A tyrosine on one of its helices, with an asparagine beside it, marks the binding site on our target, a DUF1722 domain-containing protein from Eubacteriales. An 82-residue minibinder lays four strands across this largely helical surface. All the complexes here are models, and every binding outcome is a prediction drawn from them.

The target, possibly one domain of the full protein: YENYVETLFQLLNKNRNTKKNIQTILDIYNKYEKYLSLKEKEVFVDNIVKYSKDKIPLSTVLNNVKIYAARFEDEKILSQTIFNPYP

The starting binder: SDVDLFYFIVYPEGEPSPIYALALETDDDLYKFLMIMPDGKSISFNAPKRPDESVEEFAKRAIKEYLKEQGLDVDIKVRRED

In silico complex, binder last:
């Protein structure tokens, strides 16, 4: 699971194909969308549209999505009782 | 550099809140729709575009058919926003 998502981010960093990048970003969004507010979803859609038109760089979209992924992984780790994780 | 990605605001008859819809061409004449529903849920589906359809006609047909399959058989209006 975590390796899959990290692999997707690594592919985006190496790939310059806008269409394939958007497809990959949508796949990541779909994995986390149930944890997003309506406003966060609206921001995501706006960013994808702007990226598709070359109005913002890929890094802006990736930073936005990385925040969602990090928040989800933090909640997943914190809800586990195996260990009380704090670095 | 140009990507076939379209953005629509969708107004179903009798619904006070709109649907926000993206459509991305993923293969020849095949589009993946991502929609944010009025309740805030995201859904996805694929639909082929016909050669003789405008983008707006395609979105209206594809989205209306999807909504009908989900039990919402209403007219819709589509406004292109990209």
């Amino acid at each position: 699971y975590e390796n899959y998502v990290e692999t997707l981010f690594q592919l985006l960093n190496k790939n310059r194909n806008t269409k394939k990048n958007i497809q990959t970003i949508l796949d990541i969004y779909n994995k986390y969308e149930k944890y997003l507010s309506l406003k966060e979803k609206e921001v995501f859609v706006d960013n994808i549209v702007k990226y598709s038109k070359d109005k913002i760089p890929l890094s802006t979209v990736l930073n936005n999505v990385k925040i969602y992924a990090a928040r989800f992984e933090d909640e997943k780790i914190l809800s586990q009782t195996i260990f009380n994780p704090y670095p | 550099s140009d990507v076939d990605l379209f953005y629509f605001i969708v107004y179903p008859e009798g619904e006070p809140s709109p649907i926000y819809a993206l459509a991305l061409e993923t293969d020849d004449d095949l589009y993946k729709f991502l929609m944010i529903m009025p309740d805030g849920k995201s859904i996805s589906f694929n639909a082929p575009k016909r050669p003789d359809e405008s983008v707006e006609e395609f979105a209206k047909r594809a989205i209306k058919e999807y909504l009908k399959e989900q039990g919402l058989d209403v007219d819709i209006k589509v406004r292109r926003e990209d």

Each candidate is compared with the parent sequence, meaning the best design so far.

## Glutamate at 34

Leu34, on the binder's third strand, rests against that tyrosine, the target's Tyr29. What happens when L34E puts a charge there?

Predicted binding hardly changes, and the parent stays. Glu34 meets the target's Leu26 and hydrogen-bonds to its Asn30, while the binder's Lys32 loses a salt bridge. Gains and losses probably cancel.

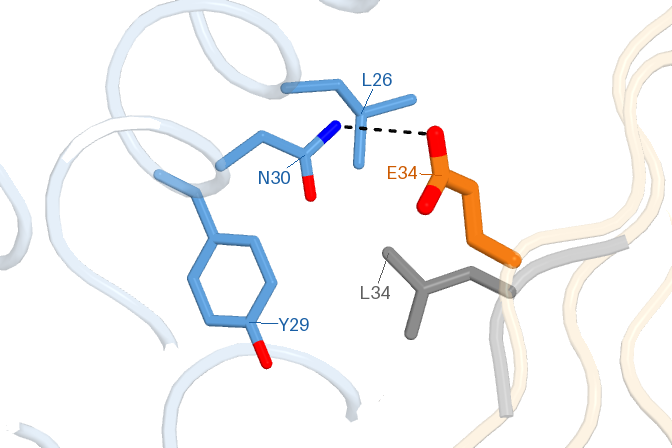
L34E beside target Leu26, Tyr29 and Asn30, with the old side chain gray, the new one orange and target residues blue. The close-ups each come from a single predicted structure, whose polar contacts are dashed; the text follows the consensus of the predictions, so the two can differ.

## Lysine at 36

Further along that strand, the binder's Ile36 lies against the target's Lys41. Can a lysine, I36K, do the same job?

This substitution is expected to hurt badly, and the model finds no reliable placement for the binder. A likely cause is that a hydrophobic contact gives way to two neighboring positive charges.

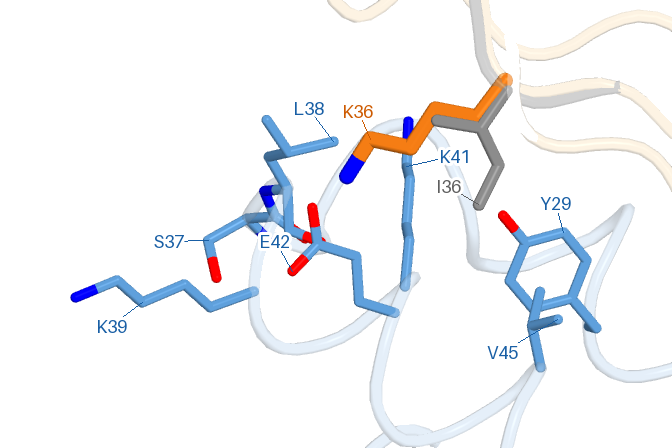
I36K laid onto the parent's pose, among target residues including Tyr29, Leu38, Lys41 and Val45.

## Alanine at 40

Gly40, on the binder's fourth strand, makes a backbone hydrogen bond to the target's Lys41. What does a methyl group do here, in G40A?

The expectation is that it hurts. Ala40 keeps the bond and reaches the target's Leu38, but the binder's Ser42 stops packing against target Tyr29. That loss may outweigh the gain.

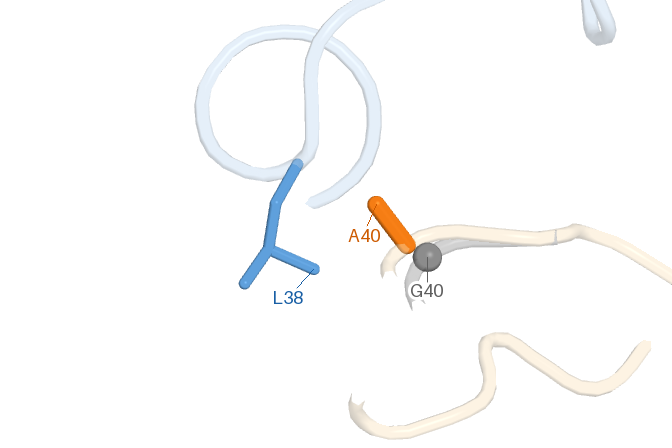
G40A next to target Leu38.

## Arginine at 24, glycine at 32

The binder's Leu24, on the second strand, touches the target's Ile22 and Gln23, and its Lys32, on the third, pairs with target Asp27. How do L24R and K32G fare together?

The pair is expected to hurt, and it yields no trustworthy pose. Arginine puts charge against a hydrophobic residue, while glycine removes a salt bridge and tends to loosen strands. Either could be responsible.

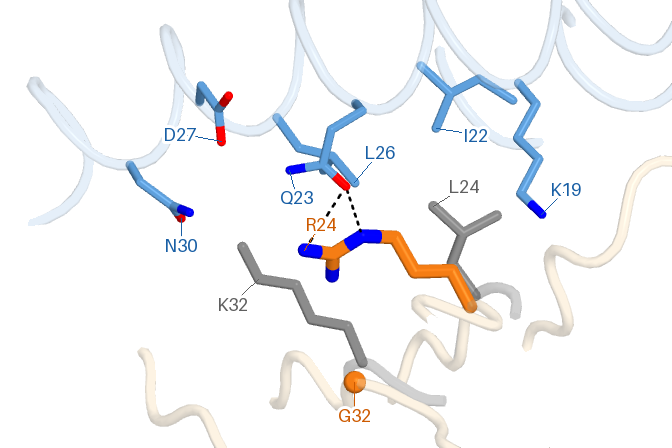
L24R and K32G, with target residues including Ile22, Gln23 and Asp27.

## Glutamate at 27

The binder has an Asp27 of its own, on the second strand, just grazing the target's Lys19. Does lengthening it with D27E matter?

No real difference is expected, so the parent is kept. Glu27 makes no consistent contact with the target, which suggests that this position lies outside the working interface.

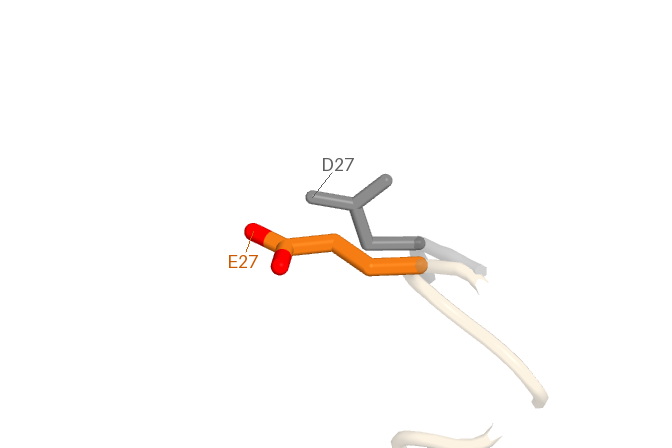
D27E, with no target residue near enough to draw.

## Aspartate at 1, valine at 36

The binder's terminal Ser1 brushes the target's Ser52 and Asp54, while its Ile36 leans on target Lys41. What follows from combining S1D and I36V?

Together they are expected to hurt. Asp1 finds no stable partner, Val36 still touches Lys41, and the binder's Asp82 loses its salt bridge to target Lys53. Repulsion from Asp54 or valine's smaller surface might be to blame, but we cannot separate them.

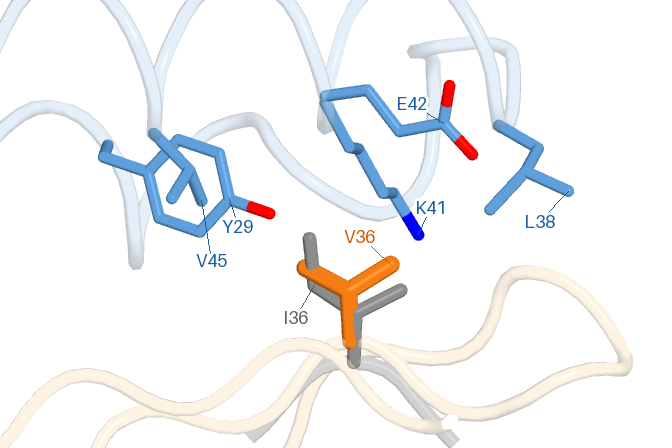
I36V amid target Tyr29, Leu38, Lys41, Glu42 and Val45.

## Tryptophan at 25

Glu25, on the binder's second strand, hydrogen-bonds through its backbone to the target's Lys19. What would a large ring bring, in E25W?

We can expect it to hurt. Trp25 lies along Lys19, and the backbone bond now comes from the binder's Thr26, which lets go of target Gln23. The salt bridge to target Lys53 also disappears. Perhaps the bulky ring shifts the strand.

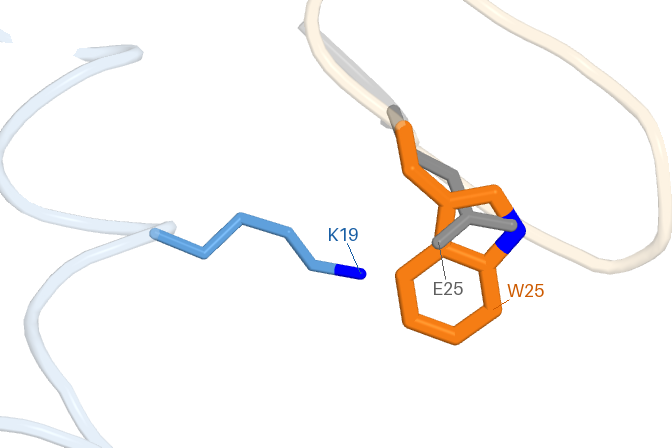
E25W beside target Lys19.

## Alanine at 34

The binder's Leu34 still rests on the target's Tyr29. What if L34A trims it to a methyl?

The trimming is expected to hurt severely, and the binder has no dependable pose. Since glutamate is tolerated here, reach probably matters more than hydrophobicity alone, and alanine is too short.

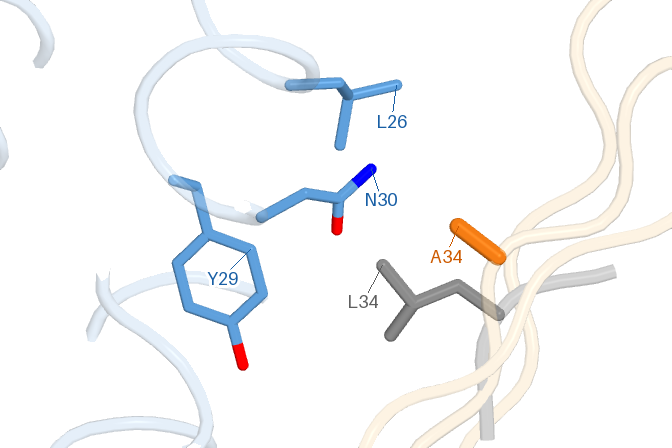
L34A facing target Leu26, Tyr29 and Asn30.

## Arginine at 26

Thr26, on the binder's second strand, sits against the target's Gln23. How does the longer, charged side chain of T26R suit this spot?

Arginine is expected to hurt, and no convincing complex emerges. With no contacts to inspect, we can only guess at repulsion from the target's nearby Lys19, or at the loss of a residue well suited to strands.

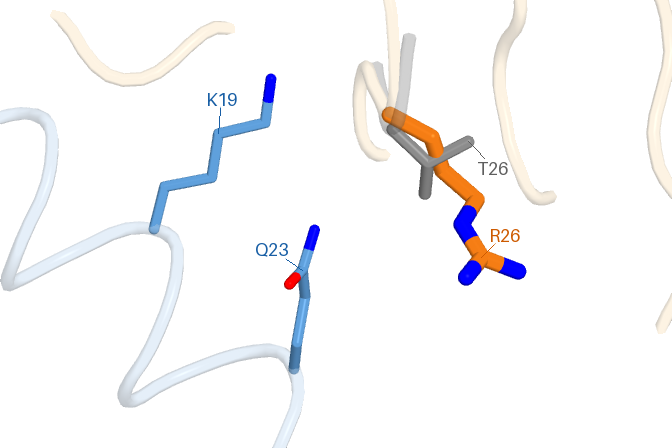
T26R near target Lys19 and Gln23.

## Isoleucine at 42

Ser42, on the binder's fourth strand, hydrogen-bonds to the target's Tyr29 and nestles against both that residue and target Glu33. What comes of making it hydrophobic with S42I?

This candidate is expected to hurt a great deal, and its placement is uncertain. Isoleucine's side chain cannot hydrogen-bond, and its branching may crowd this polar spot.

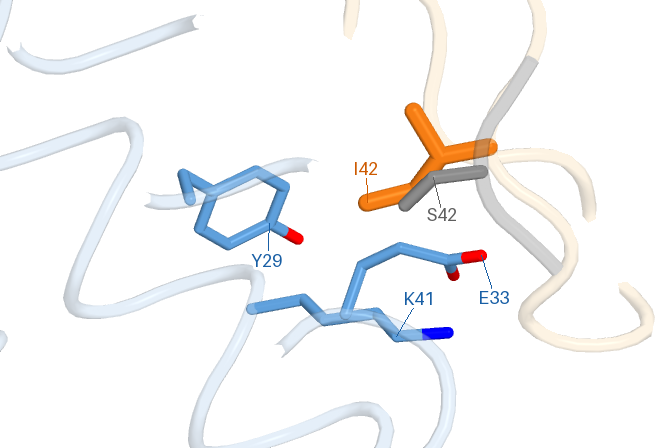
S42I with target Tyr29, Glu33 and Lys41.

## Valine at 32, threonine at 44

The binder's Lys32 forms a salt bridge with the target's Asp27, and its Ser44, on the fourth strand, only skims target Asn30. What do two branched residues, K32V and S44T, change?

They are expected neither to help nor to hurt, and the parent stands. Val32 just reaches the target's Leu26, and Thr44 remains at the fringe of Asn30. The bridge to Asp27 appears dispensable, at least in this pairing.

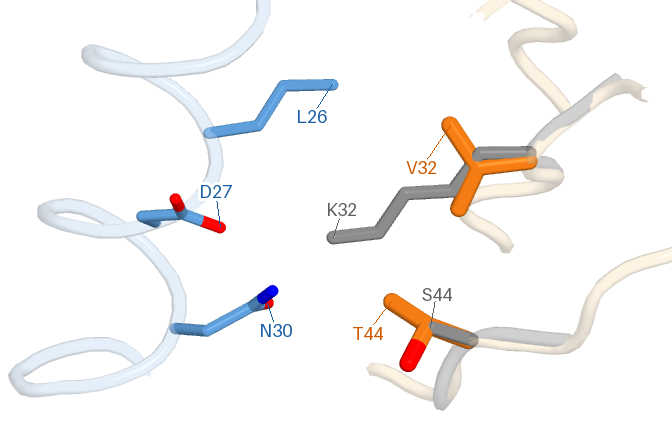
K32V and S44T near target Leu26, Asp27 and Asn30.

## Histidine at 42

Return to the binder's Ser42, bonded to the target's Tyr29 and close against its Glu33. Can a polar ring take over, in S42H?

Histidine is expected to hurt greatly, again leaving no reliable pose. It can form hydrogen bonds, so the trouble may be a rigid ring that cannot fit or aim them here.

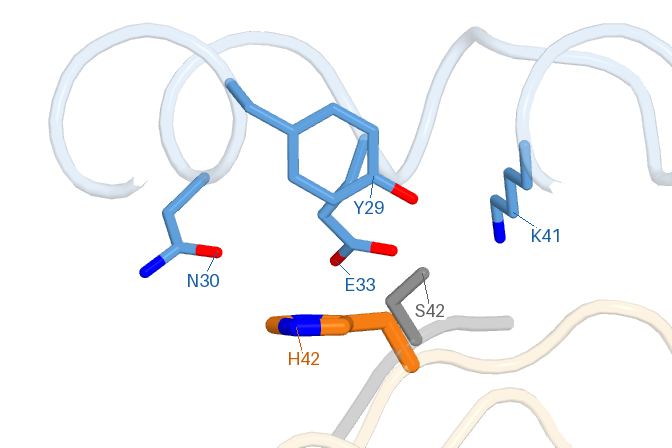
S42H among target Tyr29, Asn30, Glu33 and Lys41.

## Glutamine at 42

Take the same binder serine, with its contacts to the target's Tyr29 and Glu33. What about an amide, S42Q?

Glutamine is expected to help, and this candidate becomes the parent sequence. Gln42 preserves serine's contacts and adds a hydrogen bond to target Asn30. Elsewhere, the binder's Ser1 gains bonds to target Ser52 and Asp54, while its Leu5, Thr26 and Lys32 lose contacts. A slender, flexible side chain with a polar tip seems to reach partners that isoleucine and histidine cannot.

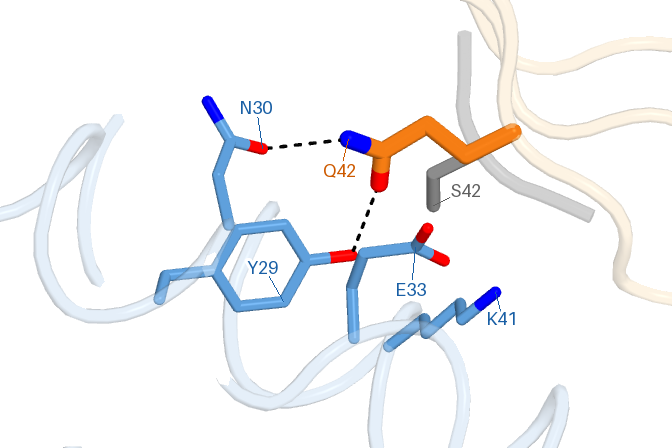
S42Q among target Tyr29, Asn30, Glu33 and Lys41.

## Isoleucine at 20

Tyr20, on the binder's second strand, makes only glancing contact with the target's Glu42. With S42Q now in place, what does Y20I do?

The smaller residue is expected to help, and it joins the parent sequence. Ile20 settles against the target's Glu42 and Val45, though the binder's Ser1 gives up its bond to target Ser52. Compact, branched isoleucine probably fits this helix surface more closely than a flat ring does.

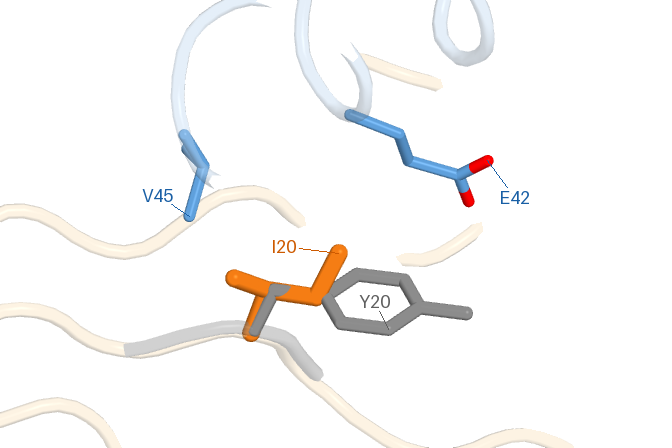
Y20I beside target Glu42 and Val45.

## Methionine at 34, alanine at 40

In the current parent, the binder's Leu34 only brushes the target's Leu26, Tyr29 and Asn30, and its Gly40 keeps the backbone bond to target Lys41. Where do L34M and G40A lead together?

This combination is expected to help, and both substitutions are carried forward. Met34 restores packing on Tyr29, plausibly through its flexible reach, while Ala40 adds contact with target Leu38 and retains the backbone bond. Recall that G40A alone is unfavorable in the starting binder. Its effect may depend on its neighbors, and neither substitution can take the credit alone.

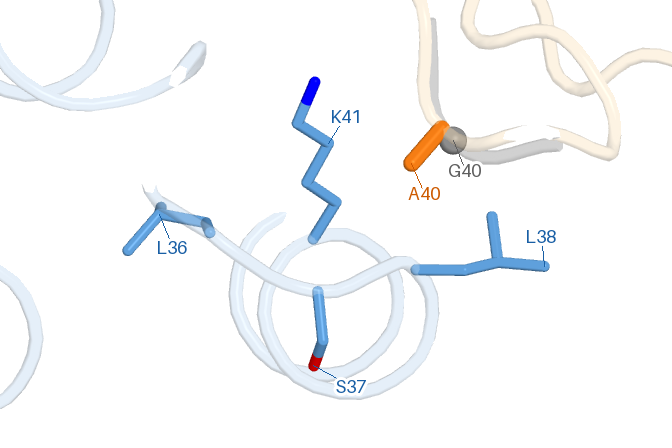
G40A beside target Leu36, Ser37, Leu38 and Lys41.

## Aspartate at 25, asparagine at 44

The binder's Glu25 still bonds through its backbone to the target's Lys19, and its Ser44 now has no lasting target contact. What should we expect from E25D with S44N?

The two are expected to hurt, so the parent is retained. Asp25 keeps the backbone bond, Asn44 just grazes target Asn30, and the binder's Leu5 picks up target Ile48. These contacts do not explain the setback, though both new residues are generally poor strand formers.

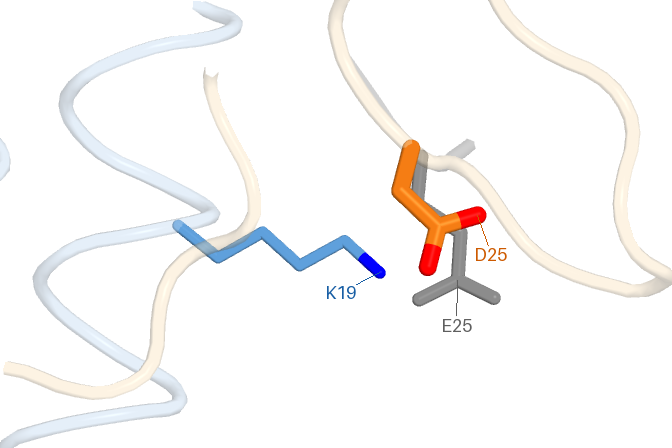
E25D beside target Lys19.

## What the target asks for

The best design carries Y20I, L34M, G40A and S42Q. It has a confidently modeled interface and is predicted to bind far better than the starting binder.

Its sequence: SDVDLFYFIVYPEGEPSPIIALALETDDDLYKFMMIMPDAKQISFNAPKRPDESVEEFAKRAIKEYLKEQGLDVDIKVRRED

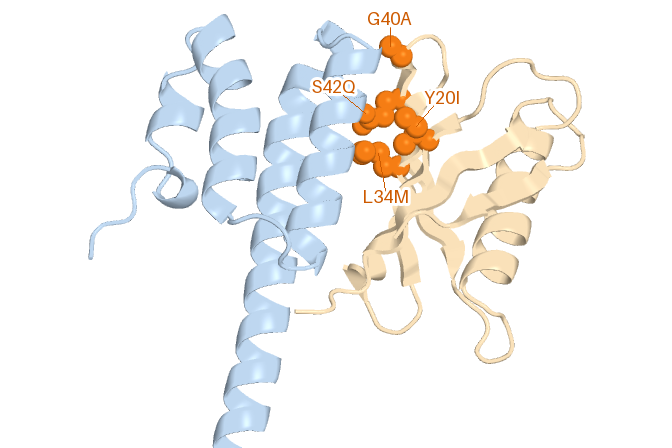
The final complex, with the target pale blue, the binder pale orange and the changed side chains as orange spheres.

Around the target's Tyr29, the predictions favor two flexible binder side chains: glutamine at 42, bonding to Tyr29 and Asn30, and a residue at 34 long enough to reach the helix, such as methionine. They favor hydrophobic cover for the target's Val45 and Val49, supplied by the binder's Leu5, Tyr7, Ile20 and Leu22. The binder's Ile36 and Ala40 meet target Lys41, with the alanine favored only alongside the other retained substitutions. At the target's Lys19, the binder's Val3 packs and its Glu25 offers a backbone bond.

The predictions argue most strongly against isoleucine or histidine at binder position 42, alanine at 34 and lysine at 36, and also against tryptophan at 25 and arginine at 26. Binder positions 27, 32 and 44 appear to tolerate some change, with no predicted gain.